Client: The target is a HicB-like antitoxin domain-containing protein from Pseudomonadota, with this sequence: MKFDPEAYTITIRKEEIDDEILYVGRVAEFPNISVFEEDFETARNLVIDAIKTLKNIADETHSEFPHPYLATSNEFRERASSFS

The starting design is a 93-residue minibinder: SEKLEELLEEEKRVSRELVTAILDLIKALAPLGKPVKMTHIFTNTVKGVEIKIPVPIVLSPPISEKEKYEIQKEGKKKLRKIFEKAYKEVLAQ

Structure prediction before any mutation:
């Protein structure tokens, strides 16, 4: 199975934290991943880098690595199709 | 200026590497399932000069958003202080 960090459920949300506007990057499959950046692209790239790093650690320790949520992906695709 | 734009891009690069290092450490520490209090030394090279950023790590399971935010905020603050001297020199030109 080919590893694809972009297949995970990534969210980038503009939030106010301590009176500062930040882009918060999260991954549904990895609750410990949270990044706090000043722009969207930086937050996105960091989340992707974090997923890759976790994969490398899992490979080095011969540990299982979470797959992207298939149900979430299917549900999103079904909803997008219904707009047609 | 072109030199200022270069420094801004270097700070952004180092900031991304700093945040990635923090997330790596959190991932490695989370399975321990117990409180952690330590200082991690993040190193990097900027224009041929080695920099070191002591990042305080304070984590208590379950690891909170606030803890992750505070660790990243403190690291970036120290990074900005390192770059402030370089910015002042460029702006004086």
């Amino acid at each position: 199975m080919k590893f694809d960090p972009e297949a995970y459920t990534i969210t980038i949300r503009k939030e106010e934290i301590d009176d500062e506007i930040l882009y918060v990057g999260r991954v549904a499959e990895f609750p410990n991943i949270s990044v706090f950046e000043e722009d969207f692209e930086t937050a996105r790239n960091l989340v992707i880098d974090a997923i890759k790093t976790l994969k490398n650690i899992a490979d080095e320790t011969h540990s299982e690595f979470p797959h992207p949520y298939l149900a979430t992906s299917n549900e999103f695709r079904e909803r997008a199709s219904s707009f047609s | 200026s072109e030199k200022l734009e270069e420094l801004l891009e270097e700070e952004k690069r180092v900031s991304r590497e700093l945040v990635t290092a923090i997330l790596d450490l959190i991932k490695a520490l989370a399975p321990l399932g117990k409180p952690v209090k330590m200082t991690h030394i993040f190193t990097n090279t900027v224009k041929g000069v080695e920099i070191k950023i002591p990042v305080p790590i304070v984590l208590s399971p379950p690891i909170s958003e606030k803890e992750k935010y505070e660790i990243q905020k403190e690291g970036k603050k120290k990074l900005r202080k390192i770059f402030e001297k370089a910015y002042k020199e460029v702006l004086a030109q």

Where do they meet?

Consultant: The binder's first helix lies against a helical stretch of the target that includes Leu46, Thr53 and Leu54. Its second helix covers target strands carrying Ile17, Leu22, Arg26, Ser34, Phe36 and Glu37. All structures and changes in binding here come from computation, not measurement.

Client: The first trial is L23P. What happens?

Consultant: Binder Leu23 only grazes target Asn32, Ser34, Val35 and Ala50. With proline, predicted binding is far weaker, and no reliable bound arrangement emerges. Proline lacks a backbone amide hydrogen and probably disrupts the first helix.

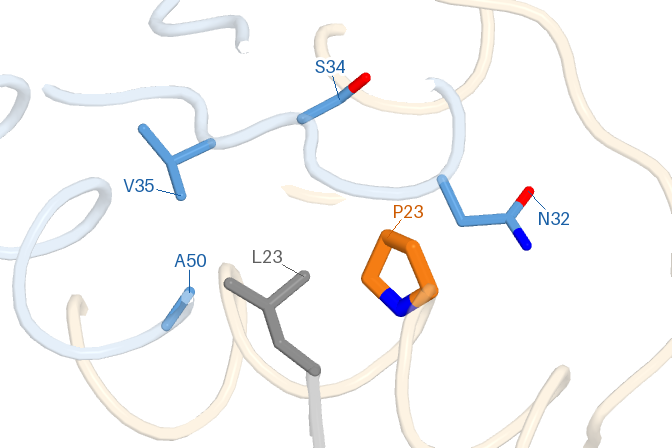
L23P is overlaid on the earlier pose, with the old side chain gray, the new one orange, and target Asn32, Ser34, Val35 and Ala50 blue. Here and below, any dashes link polar atoms that lie close in one sampled model; a bond that most other predictions lack is treated as absent in the text.

Client: What about V19L with K27W?

Consultant: Binder Val19 rests against target Val35 and Leu46, and binder Lys27 against target Leu54. The pair underperforms in silico, leaving the binder's placement uncertain. Either larger side chain might crowd the interface.

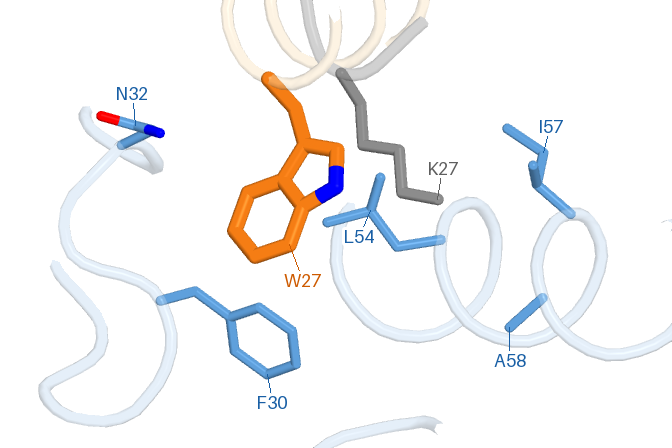
K27W is shown near target Phe30, Leu54 and Ile57.

Client: And V19E?

Consultant: This replaces the same valine, beside target Val35 and Leu46. The variant is far less likely to bind, by the model. It has no dependable pose, plausibly because burying a charge against nonpolar side chains is costly.

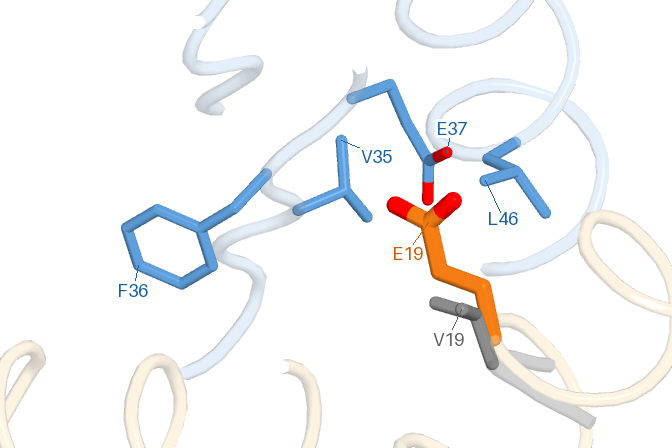
V19E is overlaid on the earlier pose near target Val35, Glu37 and Leu46.

Client: What does K66R do?

Consultant: Binder Lys66, on the second helix, has no lasting target contact. The variant is predicted to bind far more tightly and becomes the baseline. Arg66 forms a salt bridge with target Asp18, perhaps because its longer, broader side chain reaches the carboxylate more easily.

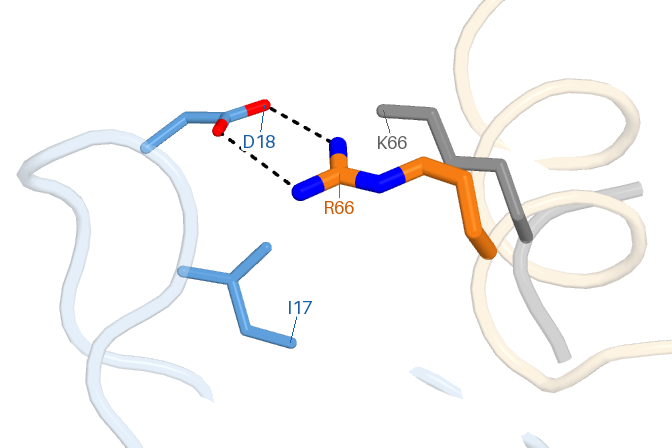
K66R is shown with target Ile17 and Asp18.

Client: And E65R, next door?

Consultant: Binder Glu65 makes a salt bridge with target Arg26 and a hydrogen bond to target Ser34. Arginine is predicted to destabilize the complex greatly. No clear pose remains, probably because two positive charges now face each other.

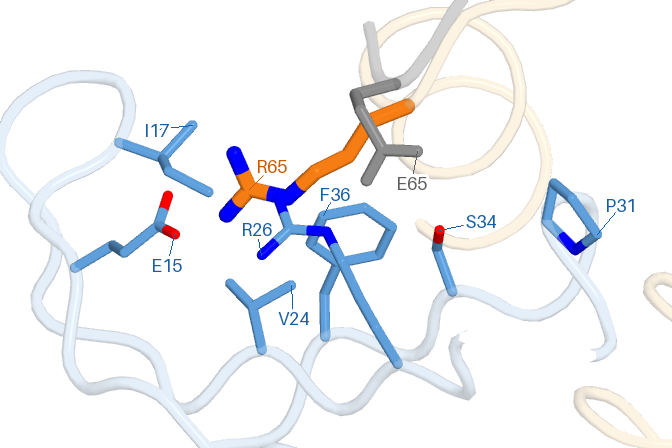
E65R is overlaid on the earlier pose near target Arg26, Ser34 and Phe36.

Client: How about E65D?

Consultant: This shortens the acid that meets target Arg26 and Ser34. Predicted binding is much weaker. Yet Asp65 keeps both interactions and also touches target Phe36. Among other shifts, binder Lys27 leaves target Leu54. Glutamate's length may matter, but the contacts do not explain so large a loss.

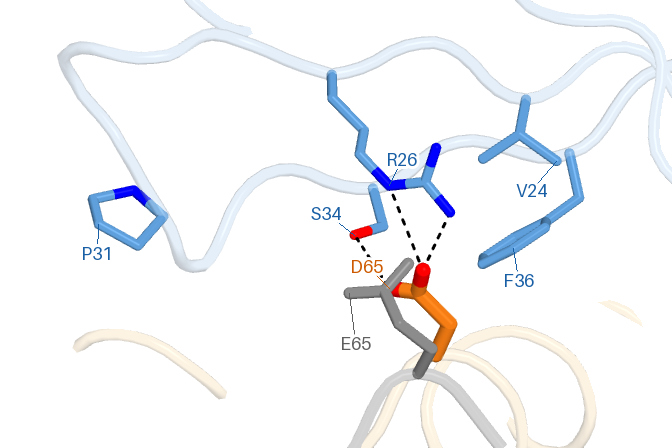
E65D is shown with target Arg26, Ser34 and Phe36.

Client: What happens with T20S?

Consultant: Binder Thr20, on the first helix, sits against target Thr53. The variant is predicted to bind more weakly. Serine merely brushes target Leu46, suggesting that threonine's methyl group supplies useful packing.

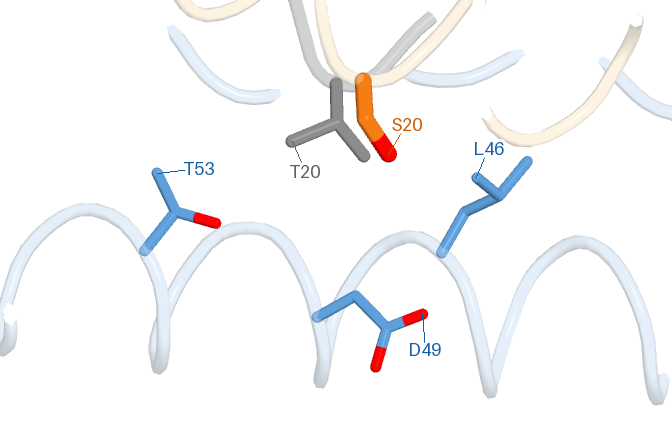
T20S is shown with target Leu46, Asp49 and Thr53.

Client: And K73M together with K76Y?

Consultant: On the binder's second helix, Lys73 hardly reaches target Asp18, while Lys76 hydrogen-bonds to the backbone of target Phe36 and pairs with target Glu37. The variant underperforms badly in silico and has no trustworthy pose. Losing Lys76's interactions is the likelier cause, though neither mutation is tested alone.

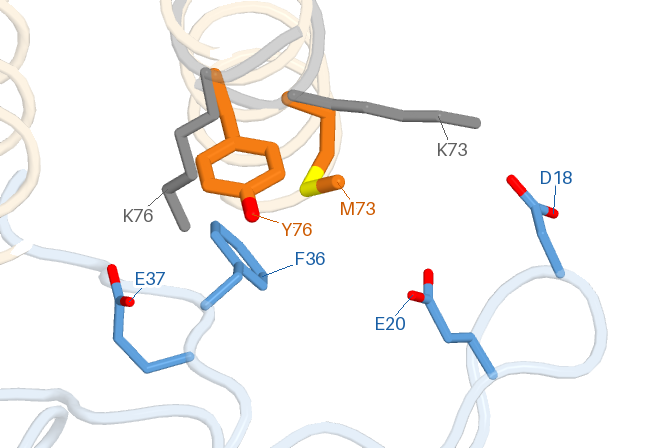
K76Y and K73M are overlaid on the earlier pose near target Asp18, Phe36 and Glu37.

Client: What about E70H?

Consultant: Binder Glu70 lies close to another negative charge, target Asp18. With histidine, the design is less likely to bind, by the model. His70 has no steady partner. Some contacts form elsewhere, but binder Lys27 and Lys68 lose their packing against target Leu54 and Ser34, respectively. Those shifts may outweigh any relief from repulsion.

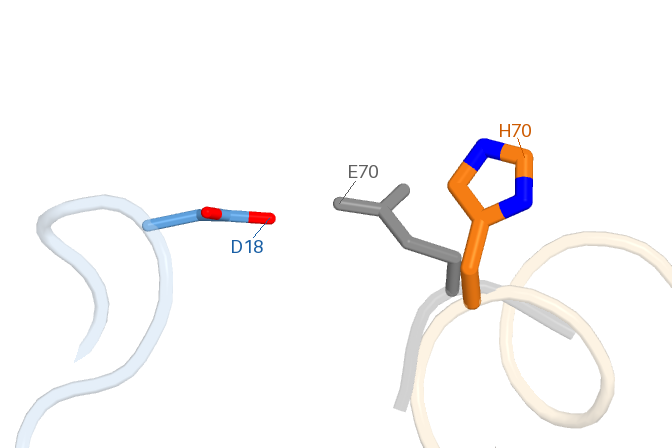
E70H is shown beside target Asp18.

Client: How does Y69R fare?

Consultant: Binder Tyr69 nestles against target Ile17, Leu22 and Phe36. Arginine is predicted to destabilize the complex severely. No convincing pose results, and this hydrophobic patch probably needs the ring's broad nonpolar face.

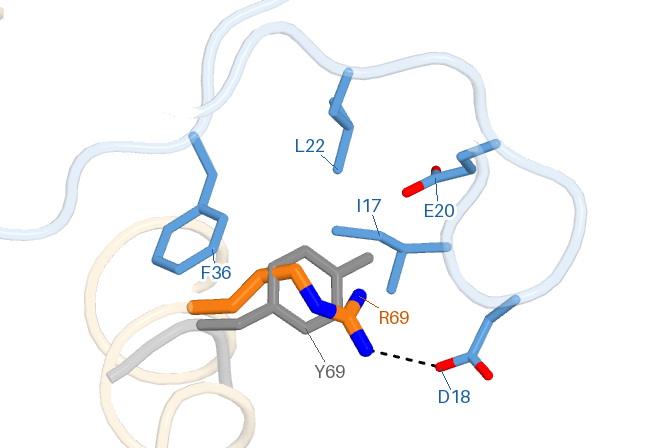
Y69R is shown with target Ile17, Leu22 and Phe36.

Client: And R16M with Y69K?

Consultant: Binder Arg16, on the first helix, leans on target Leu46, while Tyr69 covers the patch just described. Predicted binding is far weaker, with no settled placement. A charge again replaces the ring, which may account for it, but methionine's share is unknown.

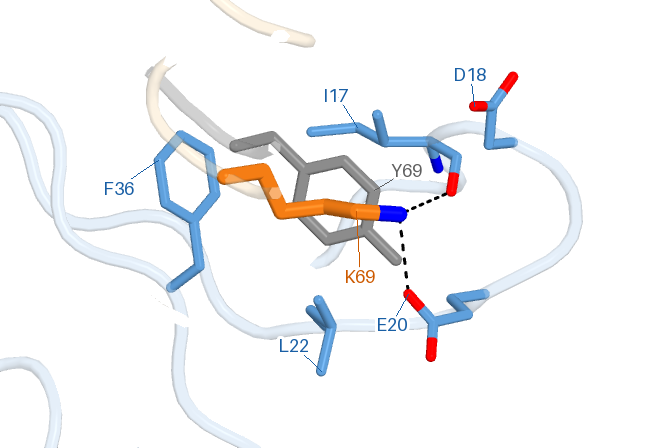
Y69K is shown with target Ile17, Leu22 and Phe36.

Client: What if I26M accompanies E65D?

Consultant: Binder Ile26 touches target Asn32, and binder Glu65 holds target Arg26 and Ser34. The pair is predicted to bind much more weakly. Met26 loses steady contact, while Asp65 keeps its partners and adds target Phe36. E65D alone produces a large loss, so I26M need not be responsible.

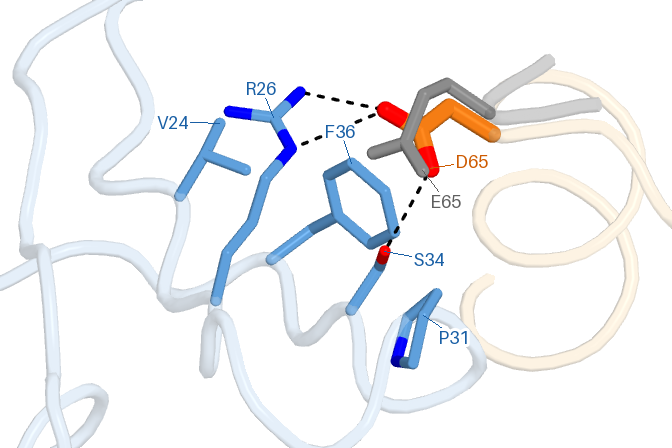
E65D is shown among target Val24, Arg26, Ser34 and Phe36.

Client: What does K68I do?

Consultant: Binder Lys68, on the second helix, hydrogen-bonds to the backbone of target Pro31 and to target Ser34, which it also lies against. The variant outperforms the baseline in silico and replaces it. Ile68 gives up those bonds and packs against target Asn32, while binder Thr20 gains target Asp49 and Ala50. Closer packing may be worth more than hydrogen bonds that require pulling a charged group out of water.

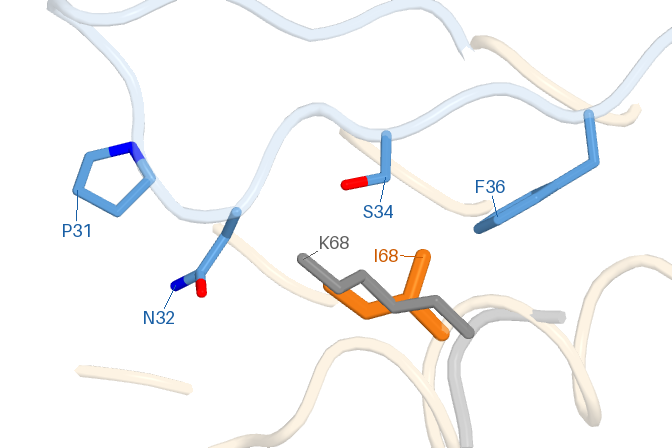
K68I is shown with target Pro31, Asn32 and Ser34.

Client: And D24A with K34E?

Consultant: In the baseline, binder Asp24, on the first helix, touches target Ile57, and binder Lys34 sits in a loop without a regular partner. Predicted binding is stronger, so both mutations are carried forward. Ala24 lightly touches target Leu54 and Ile57, and binder Glu34 makes no steady contact. Alanine favors helices and removes a charge beside nonpolar residues, which may help, but neither mutation can be credited separately.

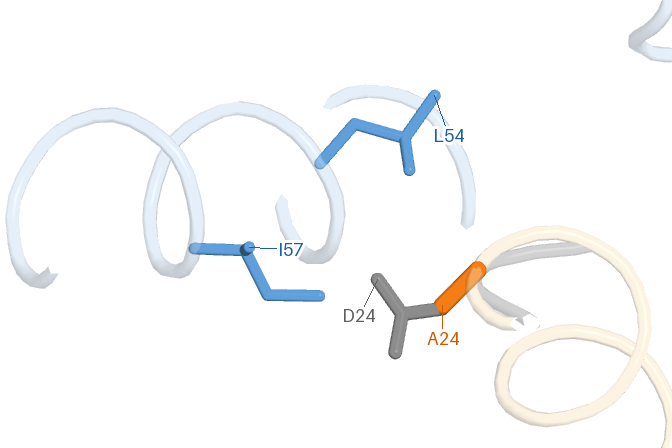
D24A is shown with target Leu54 and Ile57.

Client: How about R16K?

Consultant: Binder Arg16 now rests on target Leu46 and forms a salt bridge with target Asp49. Predicted binding is about the same, and the baseline stays. Lysine keeps the packing without the bridge, suggesting that the bridge adds little.

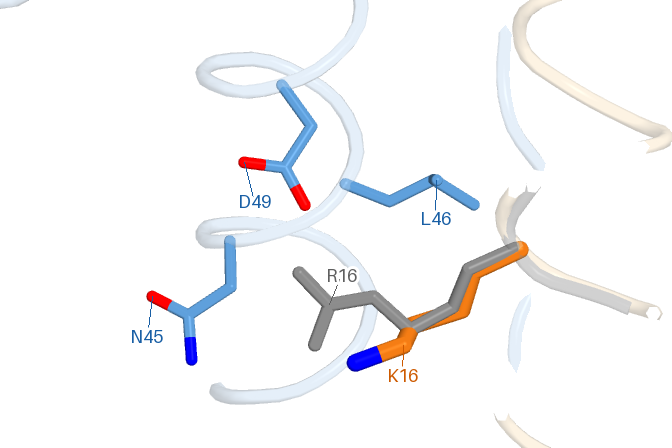
R16K is shown with target Asn45, Leu46 and Asp49.

Client: What happens with P61E?

Consultant: Binder Pro61 is a loop residue with no persistent target contact. The variant is about as likely to bind, by the model, and is not kept. Glu61 also finds no partner, which may explain the tolerance, although binder Ile26 and Ile63 gain contact with target Asn32.

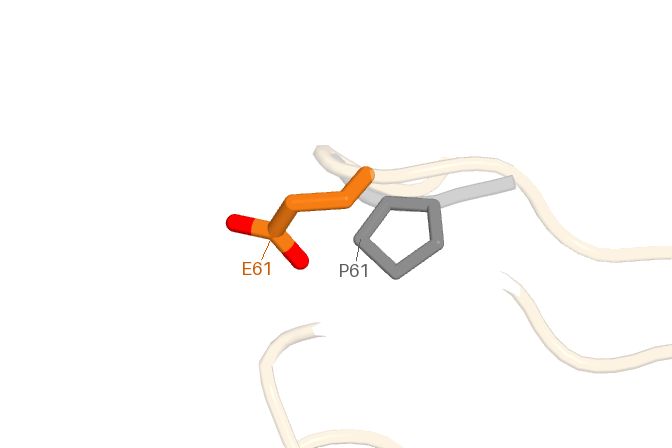
P61E is shown with no target residue close enough to draw.

Client: And L8K with R66K?

Consultant: Binder Leu8, on the first helix, does not steadily engage the target, while binder Arg66 pairs with target Asp18. The variant performs about the same in silico, so the baseline stands. Neither lysine makes a lasting contact. Losing the bridge so cheaply is surprising given K66R's large predicted gain. L8K or the intervening mutations may compensate, but the contacts do not show how.

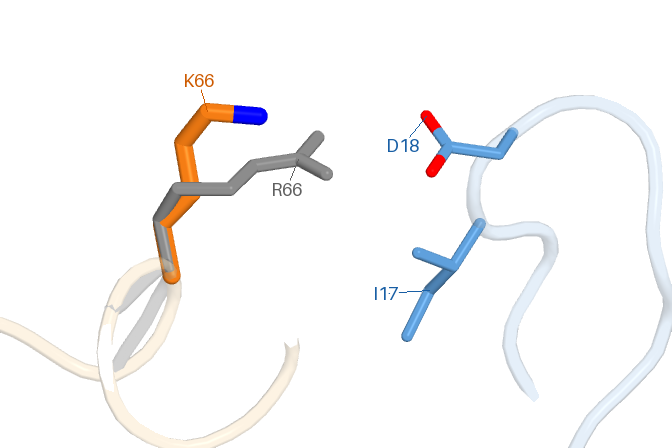
R66K is shown with target Ile17 and Asp18.

Client: Which design is best overall?

Consultant: The one carrying D24A, K34E, K66R and K68I. It is predicted to bind far more tightly than the start, with a confidently modelled interface. Its sequence is: SEKLEELLEEEKRVSRELVTAILALIKALAPLGEPVKMTHIFTNTVKGVEIKIPVPIVLSPPISEREIYEIQKEGKKKLRKIFEKAYKEVLAQ

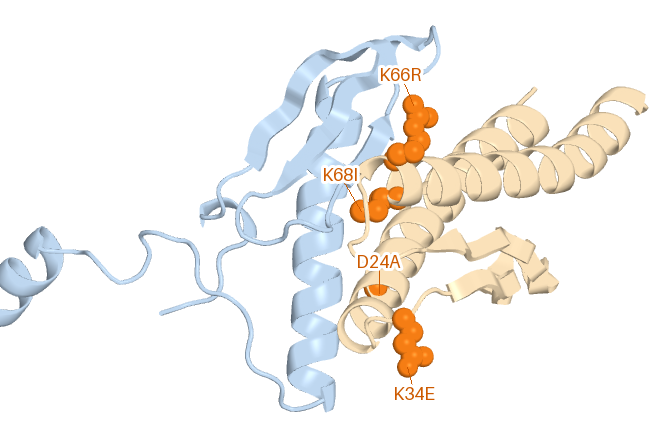
The final complex is shown with the target pale blue, the binder pale orange, and side chains that differ from the start as orange spheres.

Client: So what does this target want from a binder?

Consultant: On the binder's second helix, the predictions favor an aromatic Tyr69 over target Ile17, Leu22 and Phe36, and Glu65, rather than the shorter aspartate, facing target Arg26 and Ser34. They prefer isoleucine to lysine at binder position 68, beside target Asn32. Arginine at 66 suits target Asp18, though its advantage seems to depend on the surrounding sequence. The best design also keeps Gln72 and Lys76 hydrogen-bonded to the target's strand backbone, with Lys76 paired to target Glu37, although neither is tested alone.

On the binder's first helix, they favor compact packing, with Val19 against target Leu46 and Thr20 against target Asp49, Ala50 and Thr53. Binder position 16 accepts arginine or lysine, and alanine at 24 is supported only alongside K34E.

The changes to avoid in the binder, by the model, are proline at 23, an acid at 19, serine at 20, arginine or aspartate at 65, a positive charge at 69, histidine at 70, bulkier residues at 19 and 27 together, and the pair K73M and K76Y.